An antibody Fv against a bacterial PD(D/E)XK endonuclease domain-containing protein

Target sequence: MFARVPYADLNSRQRENYNFHKLAARMADYGFNCIRLTDDWQGADFIAVHVDGETFLKVQLKGRLVIDRKYLGKQIYVAFLHGDEAYLYDHDAFVRHLETNGLIGDASVTWHDKGFRSWPSPPAWAITYLQDYRISA

Starting Fv: VH: EVQLVQSGAEVKKPGESLKISCKGSGYIFDYWWIGWVRQMPGKGLEWMGIIDLDDSYTRYSPSFQGQVTISADKSITTAYLQWSSLKASDTAMYYCARESIYAEGTLEYWGQGTLVTVSS VL: DIVMTQTPLSSPVTLGQPASISCRSSQSLLESDGDTYLSWLQQRPGQPPRLLIYKVSSRASGVPDRFSGSGAGTDFTLKISRVEAEDVGVYYCMQTFKEPYTFGGGTKVEIK

A model of the two together, with the target as the first chain:
Amino acid sequence: MFARVPYADLNSRQRENYNFHKLAARMADYGFNCIRLTDDWQGADFIAVHVDGETFLKVQLKGRLVIDRKYLGKQIYVAFLHGDEAYLYDHDAFVRHLETNGLIGDASVTWHDKGFRSWPSPPAWAITYLQDYRISA
Amino acid sequence: EVQLVQSGAEVKKPGESLKISCKGSGYIFDYWWIGWVRQMPGKGLEWMGIIDLDDSYTRYSPSFQGQVTISADKSITTAYLQWSSLKASDTAMYYCARESIYAEGTLEYWGQGTLVTVSS
Amino acid sequence: DIVMTQTPLSSPVTLGQPASISCRSSQSLLESDGDTYLSWLQQRPGQPPRLLIYKVSSRASGVPDRFSGSGAGTDFTLKISRVEAEDVGVYYCMQTFKEPYTFGGGTKVEIK
């Protein structure tokens, strides 16, 4: 009989592997088979292939909510875990949402100066947006 | 718990190279930025730059651009600060720090520091 | 670069009395997301810095409630309501609004 191992007992690489497998299991309910890349490539950590045979997502697995100019126009999806929740959002659509709502407006020095922003803990307004992009267990 | 353990004190001569290390444990190394901060003897704190461990992207303060190299080895959860040719003015305490969950760029977890002494 | 100016340079205080430290930035630290990216650090003698306050007024985990932060825009204050012997050290404000991130010059709190 196999014993459960607490997440807190896992090292950094084991936790990353654990998170990927938990996310992939959730995505399976949405018809996706997640194919992990073995190299540390810029632009995608895994490819999600839908059972329809025609839908393929390039996914970045992150530790936080992010936007990055290097993903613009590249059809990148971003996934991250926060607490017990998993989120998968279209990067460019999220950037458009932020622009439309003035959340990365003229005063956003980090987006305009360095081309990326992140929130280690998603703010309340972001959680509201992300409810539509939750990947349920 | 989150821990950052830095390599030991160094005594060097001008012109020598040096690479100091910062080993992280108790968290997912790739998910967090590591920053480097200099404190010259008897002086305040100076932000040197950061590395985003997910894609090894680095950003430097203009004062340190081209003066040091920030890098990491994810397989051993270690970040590095490196000089190709040390100067006497590099004598200082060097801290690594991990970003806080509370706000981007805020430095919450600190290593114990590495004292670098560069003298003839 | 955003210049952070702290006053006073030194703050000798009697045990149990309050201390107040001021930090002024050369430009607003308010980001379009509604948050102000100003933090306070404590460095005890011979120790690495420790995060006290983030986003102007929020205490980091494990920080006693005698530490409070306030301010807006360009003017910020750290208060210690009742100074204890363990509070001796140098306090720094730090902005993380615009790179390069910058610190105030430090304020030394000491018991007189």

The site spanned target helices, strands and loops, from Ser12, Arg15 and Glu16, through the basic Lys62, Arg64 and Lys70, to a stretch including Leu103, Val109, Lys114 and Arg117. Binder residues are marked VH or VL, unmarked residues belong to the target, and numbering is sequential along each chain. All structures and outcomes were computed, not measured.

1. VH F29Y in CDR-H1 and VH E104D in CDR-H3 together scored far below the starting design. The VH Phe29 backbone had hydrogen-bonded to Ser12, while VH Glu104 had formed a salt bridge with Lys114 and hydrogen bonds with Ser118. The shorter aspartate may have fallen short of those partners, but the variant could not be placed reliably, and neither mutation was tested alone.

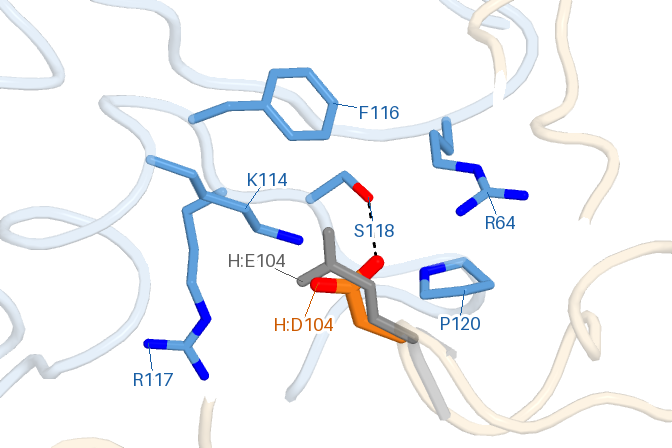
VH E104D near Lys114, Arg117 and Ser118, with the old side chain gray, the new one orange and target residues blue. Each close-up shows one of several predicted models, with close polar atoms joined by dashes; a bond that most other predictions lack is treated as absent in the text.

2. Combining VH G26Y in CDR-H1 with VH Y57W in CDR-H2 was expected to reduce affinity sharply. VH Gly26 had made a backbone hydrogen bond to Arg15, and VH Tyr57 had lacked a consistent partner. Both mutations added bulk, but without a dependable model the cause remained unclear.

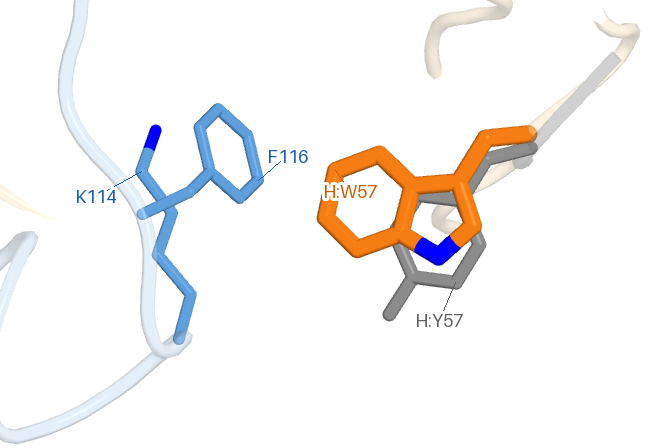
VH Y57W, overlaid on the earlier design's pose, near Lys114 and Phe116.

3. VH W32Y in CDR-H1 and VL S32P in CDR-L1 came out ahead in the prediction, and both were kept. VH Tyr32 rested against Arg64, which the tryptophan had only grazed. VL Pro32 gave up serine's hydrogen bond to the Leu103 backbone but extended the packing from Ala107 to Leu103 and Ser108. A closer fit at either position could explain the gain.

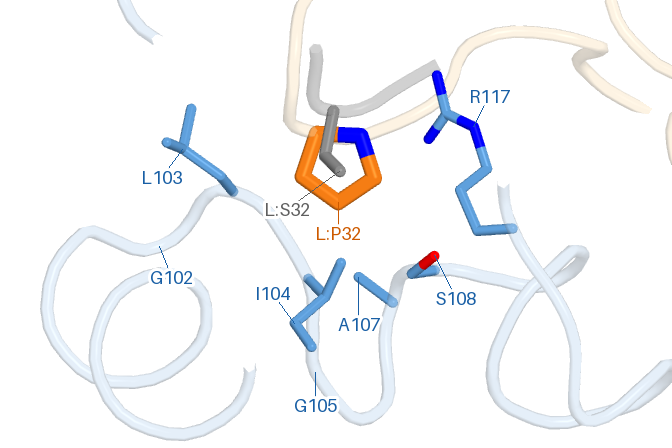
VL S32P beside Leu103, Ala107 and Ser108.

4. VH E104Y, paired with VL E31H in CDR-L1, fell far behind the best design so far in the prediction. VH Glu104 had bridged to Lys114, while VL Glu31 had bridged to Arg117 and hydrogen-bonded along Ser108 to Thr110. No trustworthy complex emerged, plausibly because carboxylates facing basic residues had been removed.

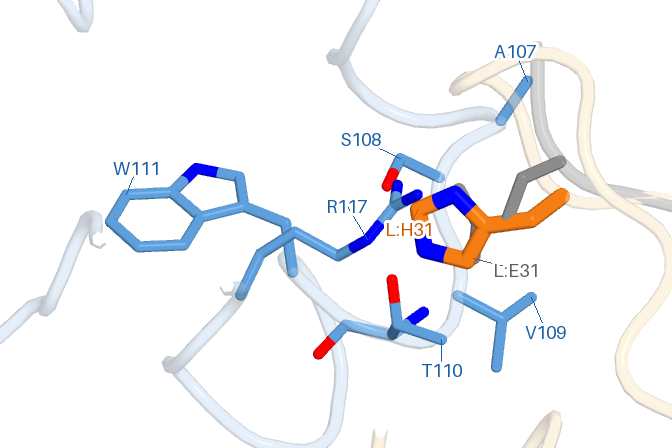
VL E31H, overlaid on the earlier design's pose, near Ser108, Thr110 and Arg117.

5. The single CDR-H2 mutation VH L53P was expected to enhance affinity and was carried forward. Neither leucine nor proline touched the target consistently, so contacts did not explain the result. Proline restricts the backbone and may have steadied the loop.

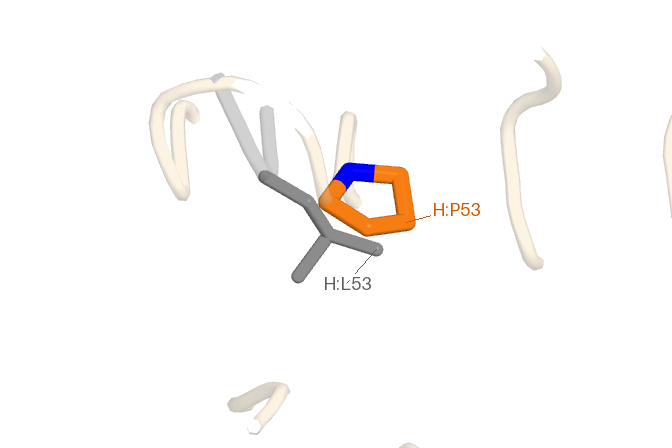
VH L53P, with no target residue near enough to be drawn.

6. In CDR-L3, VL F97L with VL E99A scored far below the best design so far. VL Phe97 had lain against Val109, its backbone hydrogen-bonded to Thr110, and VL Glu99 had formed a salt bridge with Lys114. The variant's placement was uncertain; the smaller hydrophobic surface, the missing charge or both may have been responsible.

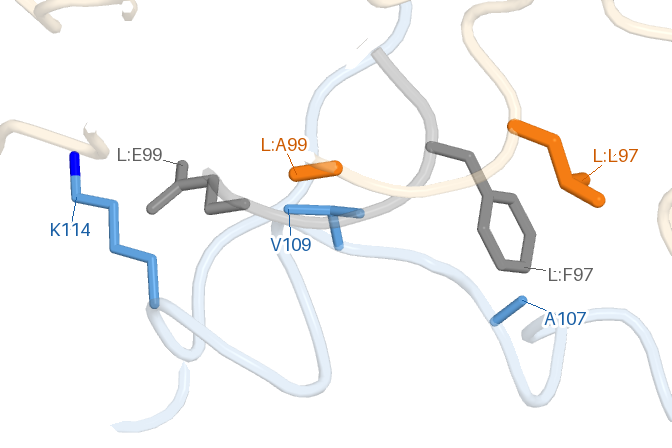
VL F97L and VL E99A near Val109 and Lys114.

7. VH G26K and the CDR-L1 mutation VL D33E came out far behind in the prediction. VH Lys26 only brushed Arg15, losing glycine's backbone hydrogen bond. VL Glu33 retained aspartate's salt bridge to Arg117 and contact with Trp125, but lost the Trp119 hydrogen bond and Leu103 packing. The penalty could not be assigned to either mutation alone.

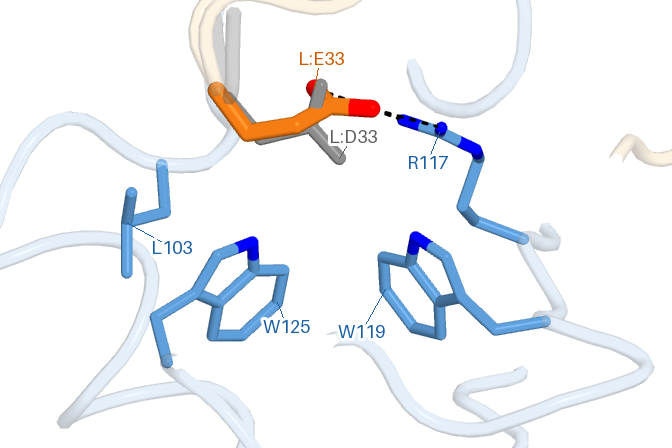
VL D33E among Leu103, Arg117, Trp119 and Trp125.

8. On its own, VL D33F was expected to reduce affinity greatly. Phenylalanine could reproduce neither aspartate's salt bridge with Arg117 nor its hydrogen bond to Trp119, and the ring may have crowded the site. The model was too uncertain to show new contacts.

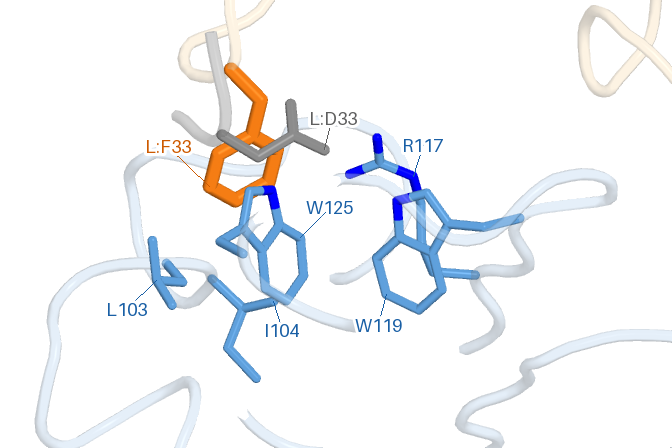
VL D33F near Leu103, Arg117 and Trp119.

9. VL D33V scored far below the best design so far. Valine still touched Leu103 but lost the contacts with Arg117, Trp119 and Trp125, and VL Glu31 no longer packed against Arg117. This version of the Fv appeared to depend on the network around the aspartate.

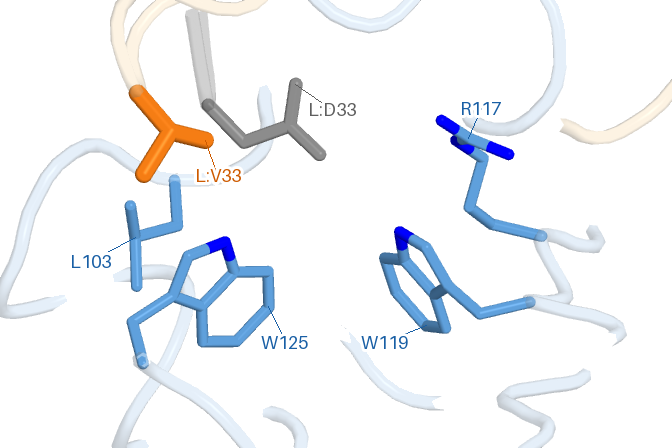
VL D33V with Leu103, Arg117, Trp119 and Trp125.

10. The adjacent CDR-H3 mutations VH E99Q and VH S100T came out behind in the prediction. The salt bridge from VH Glu99 to Arg64 dwindled to a glancing contact, and VH Thr100 lost serine's faint touch on Pro120. Neutralizing the charge seemed the likelier cause, although this step did not isolate it.

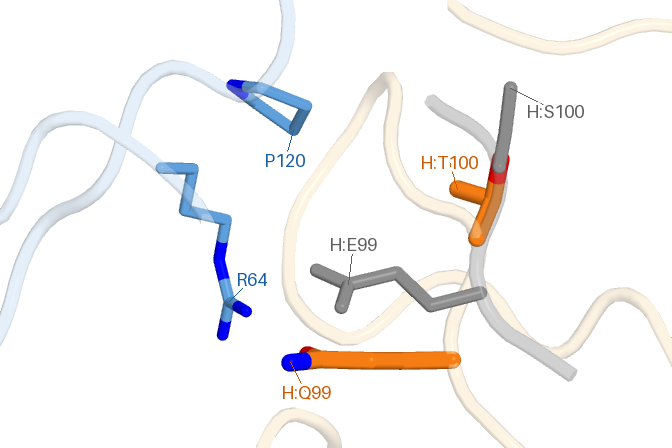
VH E99Q and VH S100T beside Arg64 and Pro120.

11. VH R59W in CDR-H2 scored about level with the best design so far and was not adopted. Arginine had held a positive charge near Lys114, whereas tryptophan packed against that lysine. The exchange looked chemically favorable, and the contacts did not explain why it brought no gain.

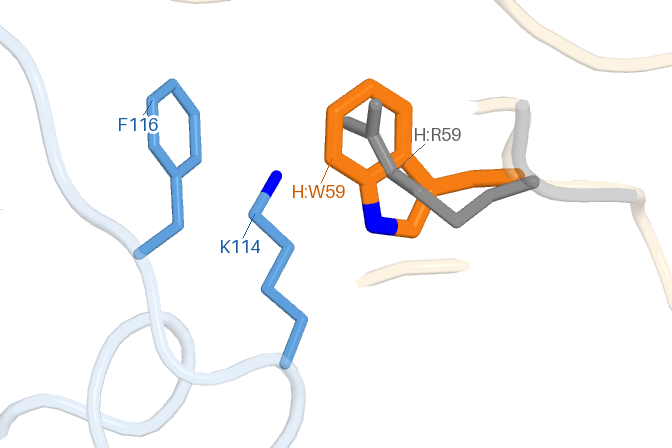
VH R59W near Lys114 and Phe116.

12. With VH Y31Q in CDR-H1 and VL E31Y, predicted affinity fell steeply. VH Tyr31 had covered Lys62 and Gly63, with a backbone hydrogen bond to Arg64. VL Glu31 had hydrogen-bonded to Ser108 and Thr110 and bridged to Arg117. No reliable arrangement was found, perhaps owing to loss of the VH ring, the VL charge or both.

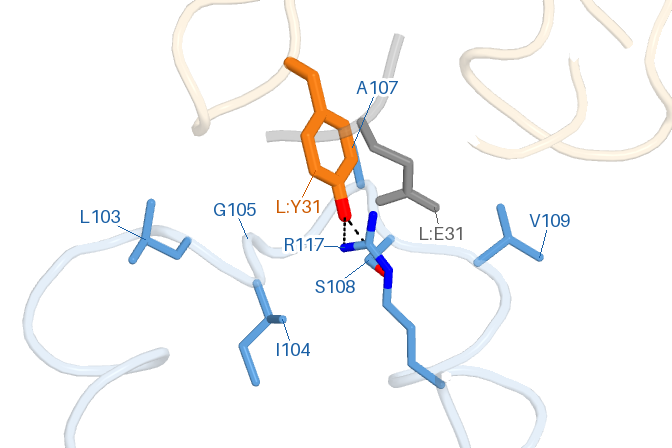
VL E31Y near Ser108, Val109 and Arg117.

13. VH Y32E in CDR-H1 and VH I101D in CDR-H3 scored above the best design so far, and both were retained. VH Glu32 formed a salt bridge with Arg64, which the tyrosine by then only skimmed. VH Asp101 lost isoleucine's backbone hydrogen bond to Ser121 and sat loosely near Arg64, Pro120 and Ser121. Elsewhere, VH Asp52 gained a salt bridge to Lys70, while VH Arg98 came close to the like-charged Arg64. Added negative charge around Arg64 probably helped, though the mutations were not tested separately.

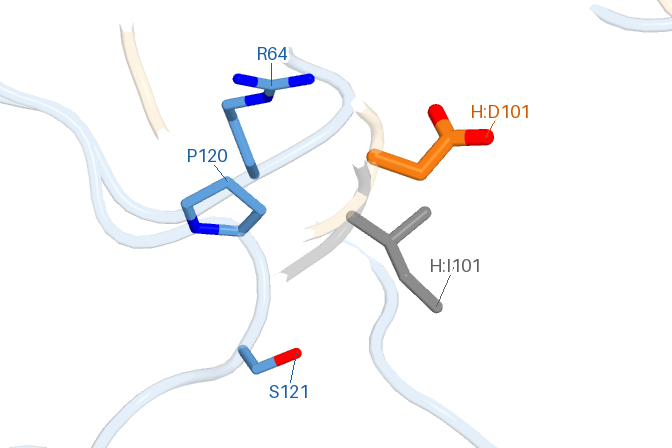
VH I101D beside Arg64, Pro120 and Ser121.

14. VH I28H in CDR-H1 came out far behind in the prediction. Like isoleucine, histidine lay against Arg15 and Glu16, and it added a hydrogen bond to Ser12, so local contacts did not account for the drop. The salt bridge from VH Asp52 to Lys70 disappeared, possibly reflecting a wider shift in fit.

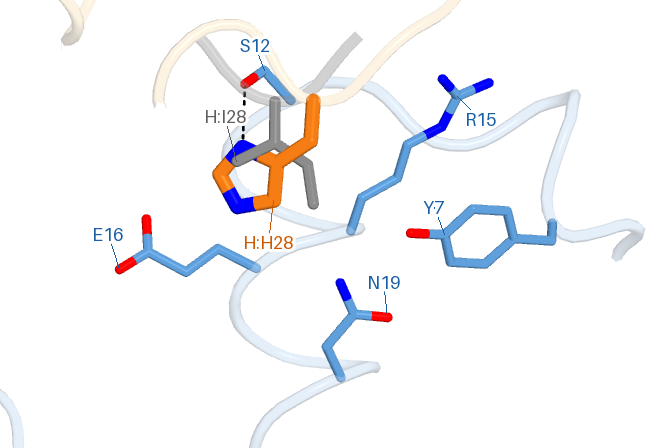
VH I28H near Ser12, Arg15 and Glu16.

15. Together, VH G26W and VH E104N were expected to reduce affinity. VH Trp26 preserved the backbone hydrogen bond to Arg15. VH Asn104 made only marginal contacts, losing glutamate's salt bridges to Lys114 and Arg117 and its hydrogen bond to the Ser118 backbone. This pointed to the missing carboxylate without excluding an effect of the tryptophan.

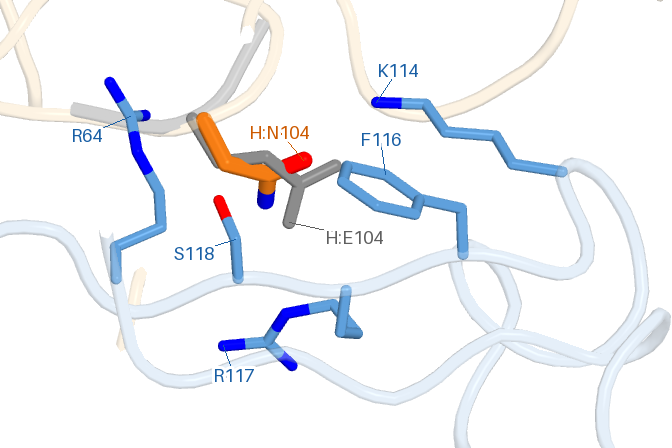
VH E104N near Lys114, Phe116, Arg117 and Ser118.

16. VL D33V, now made in the design from step 13, left the prediction essentially unchanged and was not kept. Valine traded the Arg117 salt bridge and Trp119 hydrogen bond for packing against Leu103. Salt bridges from VH Glu104 to Lys114 and from VL Glu31 to Arg117 also disappeared. These contacts did not explain the contrast with step 9, but the acids added near Arg64 may have made the Fv less reliant on this region.

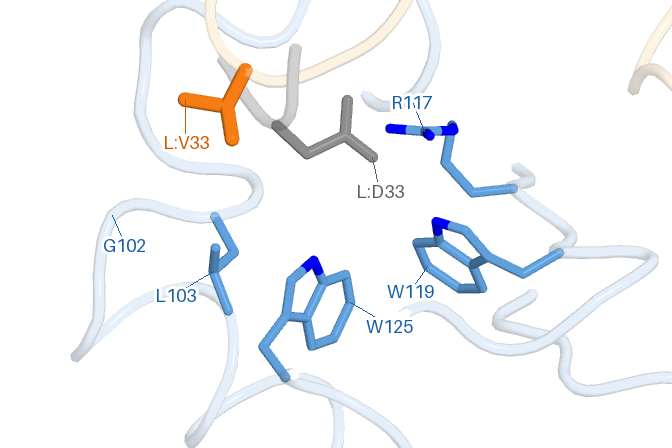
VL D33V among Gly102, Leu103, Arg117 and Trp119.

The best design overall came from step 13 and differed from the start by VH W32E, VH L53P, VH I101D and VL S32P. It scored far above the starting Fv, and its interface was predicted with confidence.

Final Fv: VH: EVQLVQSGAEVKKPGESLKISCKGSGYIFDYEWIGWVRQMPGKGLEWMGIIDPDDSYTRYSPSFQGQVTISADKSITTAYLQWSSLKASDTAMYYCARESDYAEGTLEYWGQGTLVTVSS VL: DIVMTQTPLSSPVTLGQPASISCRSSQSLLEPDGDTYLSWLQQRPGQPPRLLIYKVSSRASGVPDRFSGSGAGTDFTLKISRVEAEDVGVYYCMQTFKEPYTFGGGTKVEIK

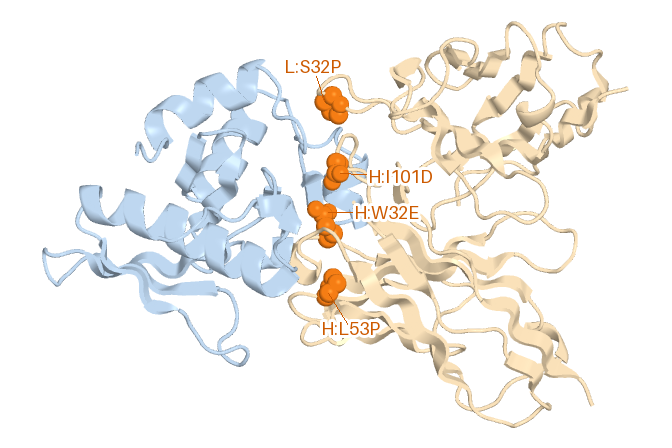
The whole final complex, with the target pale blue, the binder pale orange and side chains that differ from the start as orange spheres.

The predictions favored an acidic binder surface matched to the target's basic residues. VH Glu32 and VH Glu99 paired with Arg64, CDR-H2 aspartates with Lys62 and Lys70, and VH Glu104 with Lys114 and Arg117. VL Glu31, VL Asp33 and VL Asp35 also converged on Arg117. Packing came from VH Ile28 against Arg15 and Glu16, and from aromatic residues, VH Tyr31 over Lys62 and Gly63 and VL Phe97 on Val109. Proline was favored at VH 53 without direct contact, and proline at VL 32 fitted against Leu103, Ala107 and Ser108.

The predictions disfavored histidine at VH 28, phenylalanine at VL 33, and variants that replaced the glutamates at VH 99, VH 104, VL 31 or VL 99 or the rings at VH 31 or VL 97, although the evidence on those glutamates and rings came only from paired mutations. Aspartate remained the safer choice at VL 33, since valine was tolerated in one background and very costly in another.